The target is a putative MazG-type NTP pyrophosphohydrolase catalytic core from Oscillatoriales cyanobacteria. The site is a mostly helical surface mixing hydrophobic and charged side chains, and the binder is a nanobody, numbered sequentially rather than by an antibody scheme.

Target sequence: MDFREYQHDATHQEIATIKFYKLCAIGLEQEARDINAQAKKLQSLEDIYLNKFKQHLADCLWFLTNIAHAVDLDLDSIVAENLSIRGQEEAIRIPEFESSTLGLDNQPVQES

Starting nanobody: EVQLVESGGGLVQAGGSLRLSCVASGIVSRNQMFAWYRQPPGNERDWVATIVTGYADYADSVKGRFTVSRDNAKNTLYLQMNSLEPEDTATYYCWDAHNGIWGQGTLVTVSS

Predicted starting complex, target first:
């Protein structure tokens, strides 16, 4: 499934209105707050309950997709433009071997 | 799989009140968008109210008379209908916006 298919399946034939847009924006804000509240309690990525975490991400995507739909934007086009901009600025990917610093680093080292 | 079951419909005199319930079975998230629609006899289904995260919006014809609410602990959506008019006679449906699922409906008849 790609983003075009997802948008078709996740949006219904209901006419997009300013009211619907505003309600979706409220829903997205609350999902972001819920994710942040969980993040504040985490001490390790191993503590994440994956089923509930997937549900929050899916709901974020649903609200985002319906916001885009309400203003007649294609999610597929939004993603493609974002990747095109980033591709222009990134020349080299970091090798996967021994680059796994699982969020344990925190502060940049500055020469004193 | 989510299923929705409405109840609380019946016969009521004009000026009276009813409270409709919609019980969701299955897994629903706390930030999910739900709505009430109604279908008057011989007519198309009309939007009544939508709720997400405690925020609600209403059709102009019911504003000030109807209140939608949600009890997350019971997975139940409510529609409190006050000052009922014969024009409110319809089958009332709840709708899960995220899953695109309708309940079977509950009939409300308002006699003059």
């Amino acid at each position: 499934m790609d983003f075009r298919e997802y948008q078709h399946d996740a949006t219904h034939q209901e006419i997009a209105t300013i009211k619907f847009y505003k309600l979706c924006a409220i829903g997205l804000e609350q999902e972001a707050r819920d994710i942040n509240a969980q993040a504040k309690k985490l001490q390790s990525l191993e503590d994440i309950y994956l089923n509930k975490f997937k549900q929050h991400l899916a709901d974020c995507l649903w609200f985002l997709t319906n916001i885009a739909h309400a203003v007649d934007l294609d999610l597929d086009s939004i993603v493609a433009e974002n990747l095109s901009i980033r591709g222009q600025e990134e020349a080299i990917r970091i090798p996967e071997f021994e680059s796994s610093t699982l969020g344990l680093d925190n502060q940049p080292v500055q020469e004193s | 799989e989510v299923q929705l079951v409405e109840s609380g419909g019946g016969l009521v005199q004009a000026g009276g009140s009813l409270r409709l319930s919609c019980v969701a079975s299955g897994i629903v998230s706390r930030n999910q968008m739900f709505a009430w629609y109604r279908q008057p006899p011989g007519n198309e289904r009309d939007w009544v109210a939508t709720i997400v995260t405690g925020y609600a919006d209403y059709a102009d014809s019911v504003k000030g008379r109807f209140t939608v609410s949600r009890d997350n602990a019971k997975n139940t959506l409510y529609l409190q209908m006050n000052s009922l008019e014969p024009e409110d006679t319809a089958t009332y449906y709840c709708w899960d916006a995220h899953n695109g699922i309708w309940g079977q409906g509950t009939l409300v008849t308002v006699s003059s």

Every structure and outcome here is computed, and none is measured. Each candidate is compared with the reference, the best design so far, and all substitutions are in the binder.

Q: Assume Val52Trp is introduced in CDR2. Is binding predicted to drop?

A: Yes, it is predicted to drop sharply. Val52 rests against the target's Leu23 and Phe63, and with tryptophan no reliable pose emerges. The large ring probably does not fit.

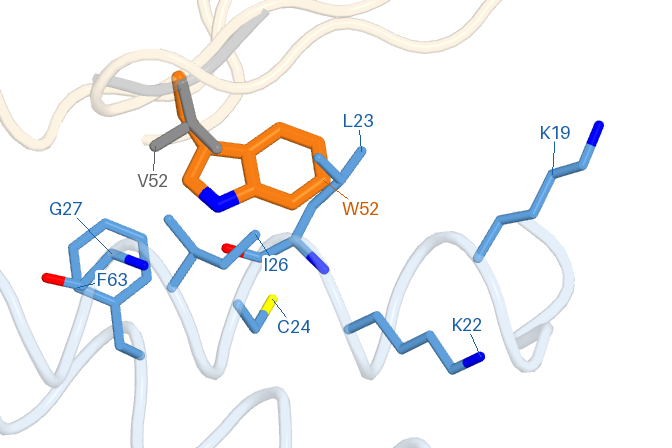
Val52Trp overlaid on the earlier pose near target Leu23, Gly27 and Phe63, with the old side chain gray, the new one orange and target residues blue. In every panel, a dashed line is a polar contact in that particular model; the description keeps to bonds found in a majority of the models.

Q: Could you tell me whether Tyr55Gln, in CDR2, is likely to hurt the interaction?

A: No, the predicted interaction stays about the same. Both side chains lie against the target's Ile26, suggesting that an aromatic ring is optional here. The starting design remains the reference.

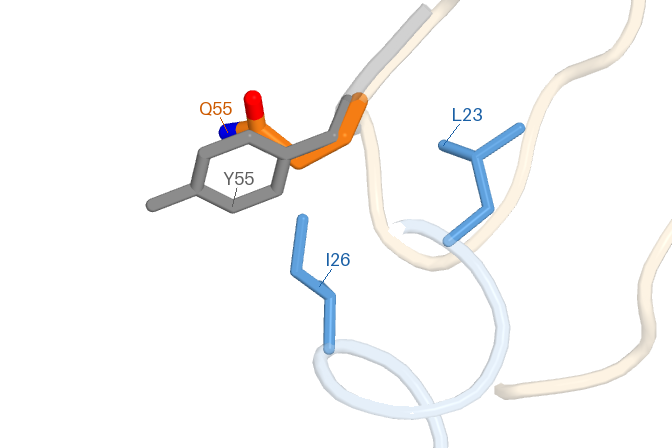
Tyr55Gln beside target Leu23 and Ile26.

Q: Would Thr53Val and Tyr55His in CDR2, with Ala97Tyr and Gly100Ser in CDR3, tighten or loosen the grip?

A: Tighten it, by prediction, and this candidate becomes the reference. Alanine meets only the target's Trp62, while tyrosine also reaches Ile15 and Phe20. Val53 keeps target Gln30 and adds Ile26, which His55 also touches, and Ser100 merely grazes the surface. Fuller hydrophobic coverage plausibly helps, though no single substitution can take the credit.

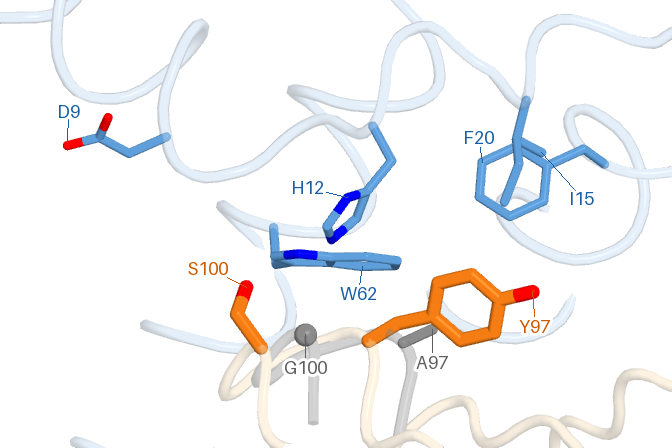
Ala97Tyr and Gly100Ser with target His12, Ile15, Phe20 and Trp62.

Q: Would a candidate with Ser29Asn, Val52Tyr, Asp57Asn and Ser100Asn outcompete the reference?

A: No, it is predicted to lose badly, with no dependable pose. The substitutions alter the serine that hydrogen-bonds to target Asp59 and remove the charge that pairs with target Lys19. Another large ring at 52 is a suspect, given the tryptophan result.

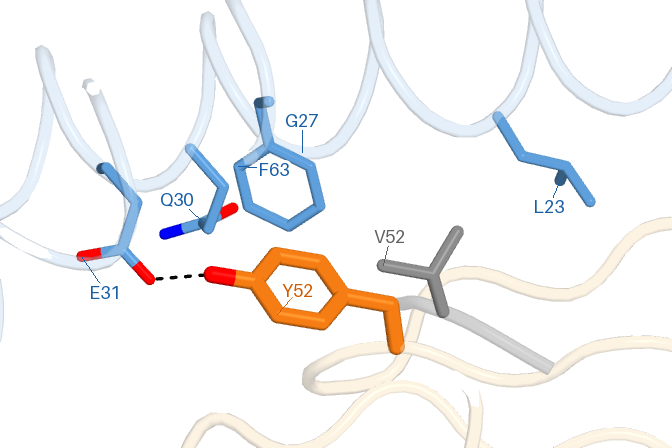
Val52Tyr among target Leu23, Gly27, Gln30 and Phe63.

Q: Do Ile27Met, Ser29Val, Asp57Asn and Tyr97Ser undermine what the reference does well?

A: Yes, predicted binding is far worse, and the binder cannot be placed with confidence. Ile27 only brushes the target, but the other substitutions remove the hydroxyl bonding to target Asp59, the charge facing Lys19 and the ring covering Ile15, Phe20 and Trp62. Their effects cannot be separated.

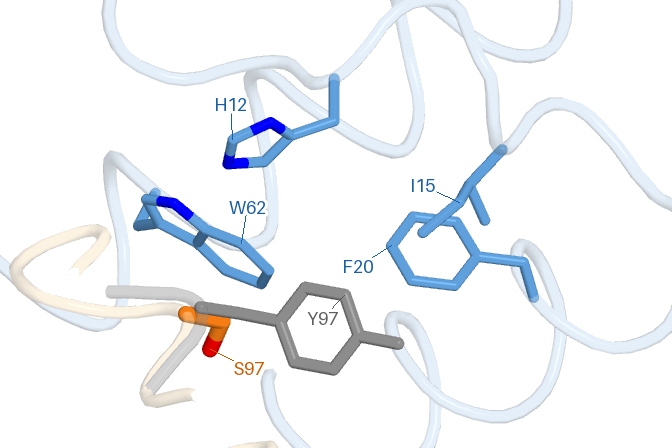
Tyr97Ser overlaid on the earlier pose near target Ile15, Phe20 and Trp62.

Q: Is Val52Leu something I'd regret ordering?

A: Probably, since predicted binding gets worse. Leucine keeps the target's Phe63 but trades Leu23 for Ile26 and Gly27, and the binder's Val53 loses target Gln30. The longer side chain seems to disturb the local fit.

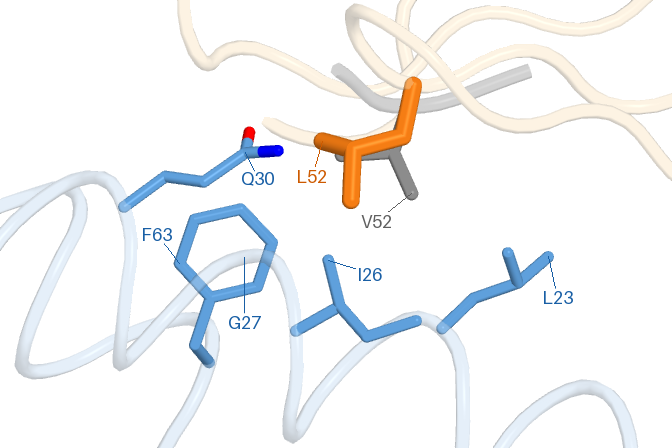
Val52Leu with target Leu23, Ile26, Gly27 and Phe63.

Q: Suppose Val52Ile is introduced. Is binding predicted to fall?

A: Yes, it is predicted to fall. Isoleucine keeps the target's Leu23 and Phe63 and adds Gly27, so the contacts alone do not explain this. Even an extra methyl group may crowd the spot.

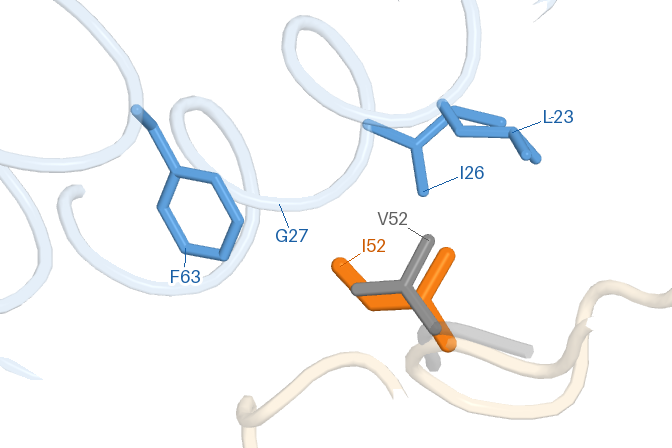
Val52Ile with target Leu23, Gly27 and Phe63.

Q: Could you let me know whether Ile27Ser, Asn31Thr, Val52Ile and His98Phe are likely to hurt?

A: Yes, they are predicted to hurt considerably. Thr31 keeps a hydrogen bond to target Glu31 and reaches Phe63, but loses the bond to Asp34. Phe98 packs as histidine does, yet cannot hydrogen-bond to target Asp59. Those losses, alongside the already unfavorable Ile52, may outweigh a new bond from the binder's Ser100 to target His12.

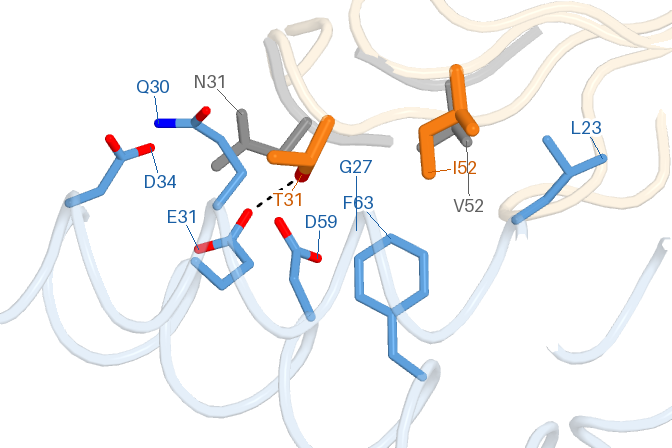
Asn31Thr and Val52Ile with target Leu23, Glu31, Asp34 and Phe63.

Q: Would Val53Ile, His55Tyr, Asp57Val and Tyr97Val tighten or loosen the hold on the target?

A: Loosen it, according to the prediction. Val97 keeps only the target's Trp62, and Ile53 loses Ile26. Val57 reaches target Leu23 but gives up the salt bridge to Lys19, which instead bonds to the backbone of the binder's Tyr58. Thinner hydrophobic coverage is one plausible cause.

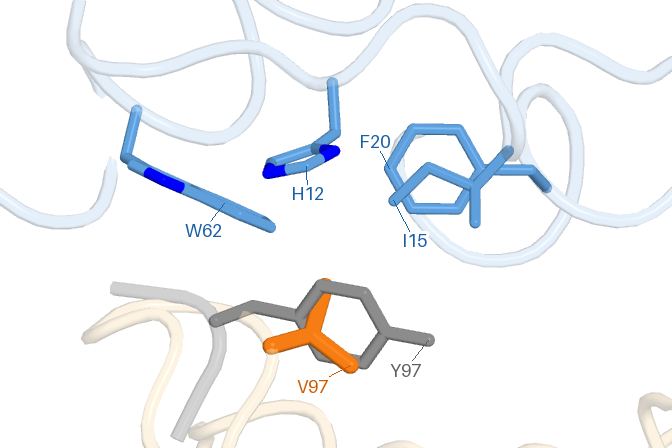
Tyr97Val with target Ile15, Phe20 and Trp62.

Q: Would Val52Ile, Asp57Pro, Trp95Tyr and Tyr97Trp together outcompete the reference?

A: No, this candidate is expected to lose by a wide margin. Tyr95 gains a hydrogen bond to target His12, and Trp97 adds His12 to the tyrosine's contacts. However, Pro57 leaves target Lys19 for Leu23 and may strain the backbone, while Ile52 is unfavorable by itself.

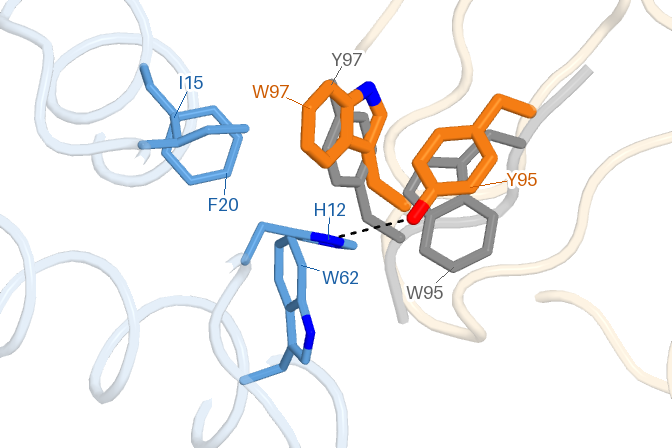
Tyr97Trp and Trp95Tyr with target His12, Ile15, Phe20 and Trp62.

Q: Does Met33Tyr, in CDR1, undermine the reference?

A: Yes, predicted binding suffers heavily, and no credible pose is found. Methionine nestles among the target's Phe20, Leu23, Cys24 and Trp62. Its flexible chain probably follows a hollow that a rigid ring cannot.

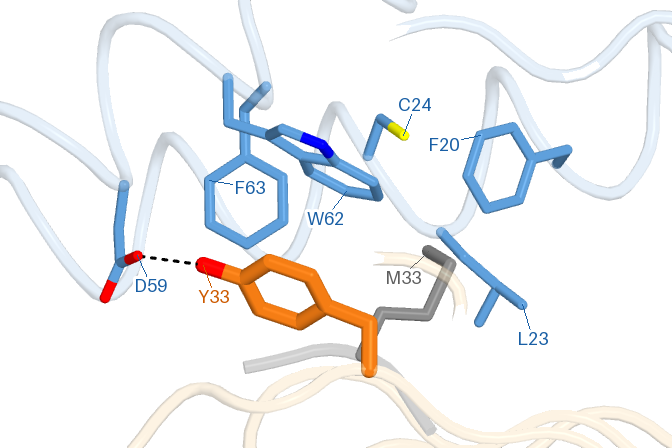
Met33Tyr among target Phe20, Leu23, Cys24 and Trp62.

Q: Would I regret ordering Val52Thr?

A: Probably, as computed binding weakens. Threonine keeps the target's Leu23 but loses Phe63. It is close to valine in shape, so the likely trouble is a hydroxyl in hydrophobic surroundings.

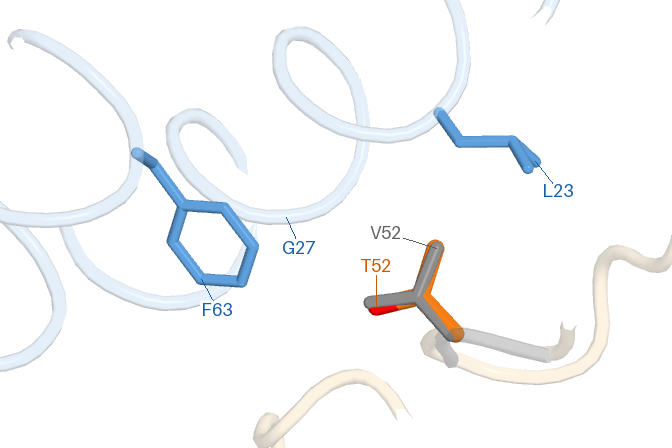
Val52Thr with target Leu23, Gly27 and Phe63.

Q: Assume His98Tyr is introduced in CDR3. Is binding predicted to drop?

A: Yes, a drop is predicted. Histidine hydrogen-bonds to the target's Asp59 and lies against Asp59, Trp62 and Phe63, whereas tyrosine retains only Trp62. A compact ring carrying its own donor seems to suit this mixed patch.

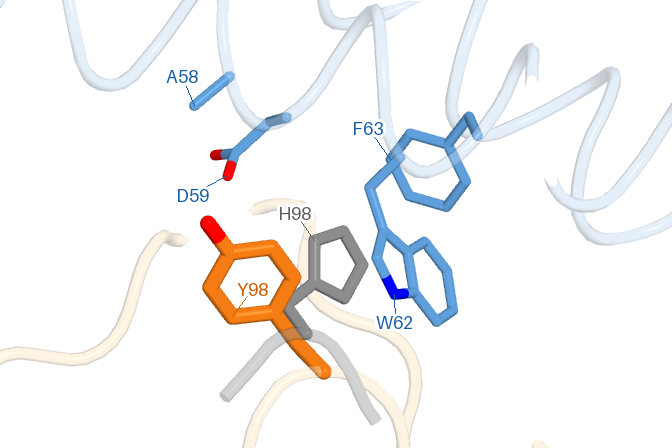
His98Tyr with target Asp59, Trp62 and Phe63.

Q: Could you tell me whether Ser29Gly, in CDR1, is likely to hurt the interaction?

A: No, it is predicted to help, and this candidate becomes the reference. Glycine gives up serine's hydrogen bond to target Asp59, but the binder's Gln32 now packs against that aspartate and Met33 reaches target Phe63. Glycine may let the loop settle more snugly.

The charge changes are mixed. Target Lys19 loses both its salt bridge with the binder's Asp57 and its unfavorable closeness to the binder's Lys63, while the binder's Arg30 nears the like-charged target Lys52.

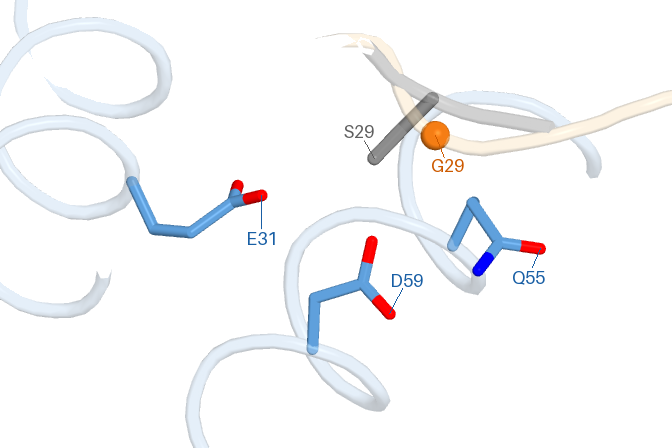
Ser29Gly near target Glu31, Gln55 and Asp59.

Q: Would Asn31Arg, in CDR1, tighten or loosen the grip?

A: Loosen it greatly, in the prediction. Asparagine hydrogen-bonds to the target's Glu31 and Asp34. Arginine forms a salt bridge with Asp34 and a backbone bond with Glu31, and the binder's Asp57 pairs with target Lys19 again, but the binder's Gln32 loses its hydrogen bond and packing with target Asp59. The long side chain may unseat the loop despite its complementary charge.

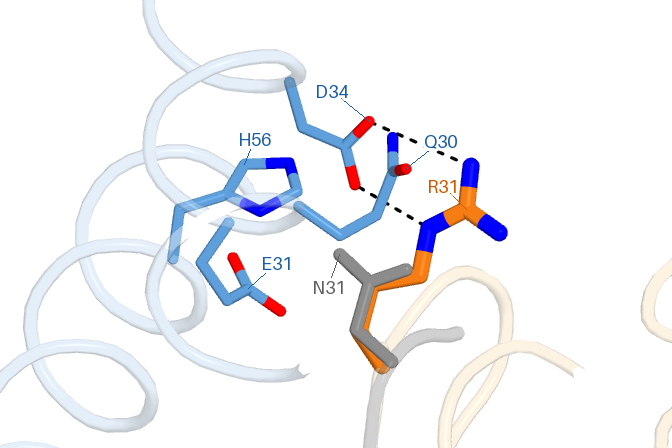
Asn31Arg with target Gln30, Glu31 and Asp34.

Q: Would a candidate with Gly29Ser, His55Tyr, Asp57Val and His98Gln outcompete the reference?

A: No, it is predicted to lose. Ser29 regains its bond to target Asp59, but the binder's Gln32 and Gln98 both lack theirs, and Gln98 keeps only target Trp62. Val57 adds target Leu23, which apparently does not compensate.

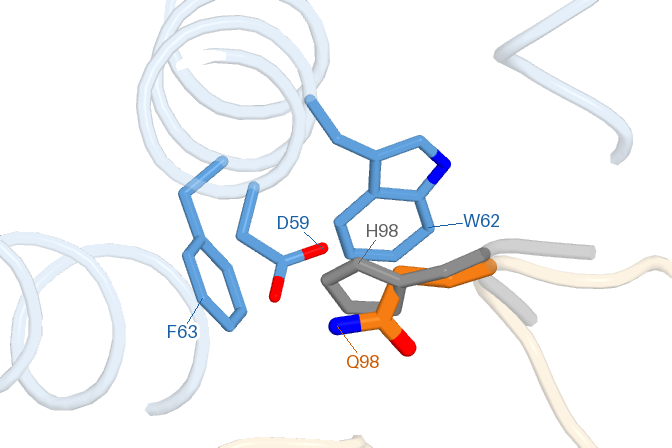
His98Gln with target Asp59, Trp62 and Phe63.

Q: Do Val53Ile, His55Tyr, Asp57Val and His98Gln undermine the reference?

A: Yes, predicted binding is much worse. The pose shifts, and the binder's Asn31 loses its packing with target Gln30 and its bond to Glu31. Ile53 trades target Ile26 for Glu31, and Val57 leaves Lys19 for Leu23. Gln98 keeps the bond to target Asp59 but loses Phe63, suggesting that the bond alone is not enough.

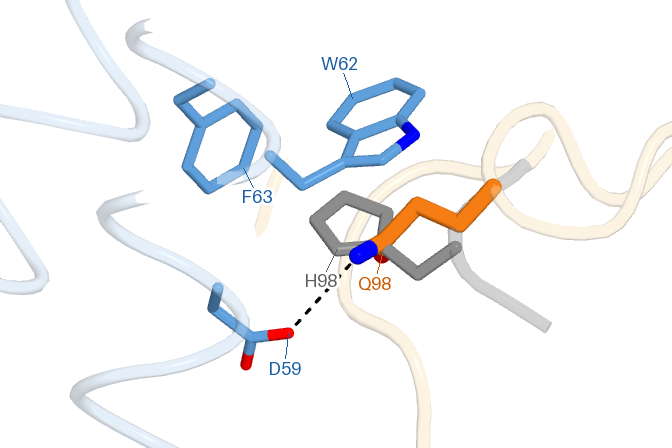
His98Gln beside target Asp59, Trp62 and Phe63.

The best design overall carries Ser29Gly, Thr53Val, Tyr55His, Ala97Tyr and Gly100Ser. It is predicted to bind far better than the start, with moderate confidence in the modelled interface.

Final sequence: EVQLVESGGGLVQAGGSLRLSCVASGIVGRNQMFAWYRQPPGNERDWVATIVVGHADYADSVKGRFTVSRDNAKNTLYLQMNSLEPEDTATYYCWDYHNSIWGQGTLVTVSS

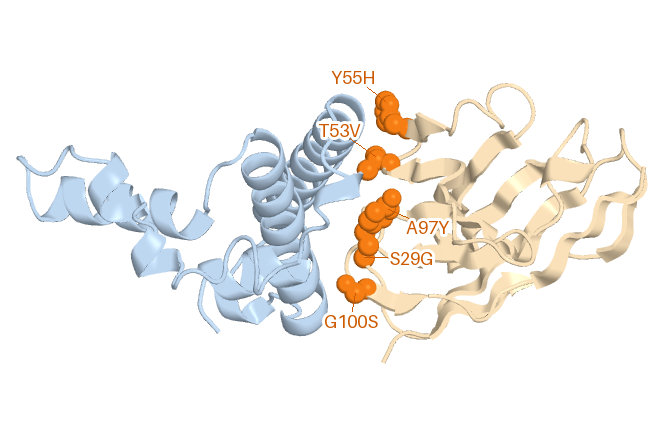
The final complex, with the target pale blue, the binder pale orange and side chains that differ from the start as orange spheres.

The predictions favor a close fit to the target's hydrophobic patch of Phe20, Leu23, Cys24, Trp62 and Phe63. On the binder, that means flexible Met33, small nonpolar Val52 and a His98 that both packs and hydrogen-bonds. Tyr97 over target Phe20 and Trp62, and Val53 against target Ile26, belong to a favorable combination but are not tested alone. Binder position 55 appears more tolerant.

At the acidic edge, the predictions favor Asn31 bonding to target Glu31 and Asp34, Arg30 pairing with Asp34, and glycine at 29 with Gln32 against target Asp59. They disfavor anything larger or more polar at 52, tyrosine at 33 or 98, and arginine at 31. For this target, an added salt bridge or contact seems worth less than keeping the loops well seated.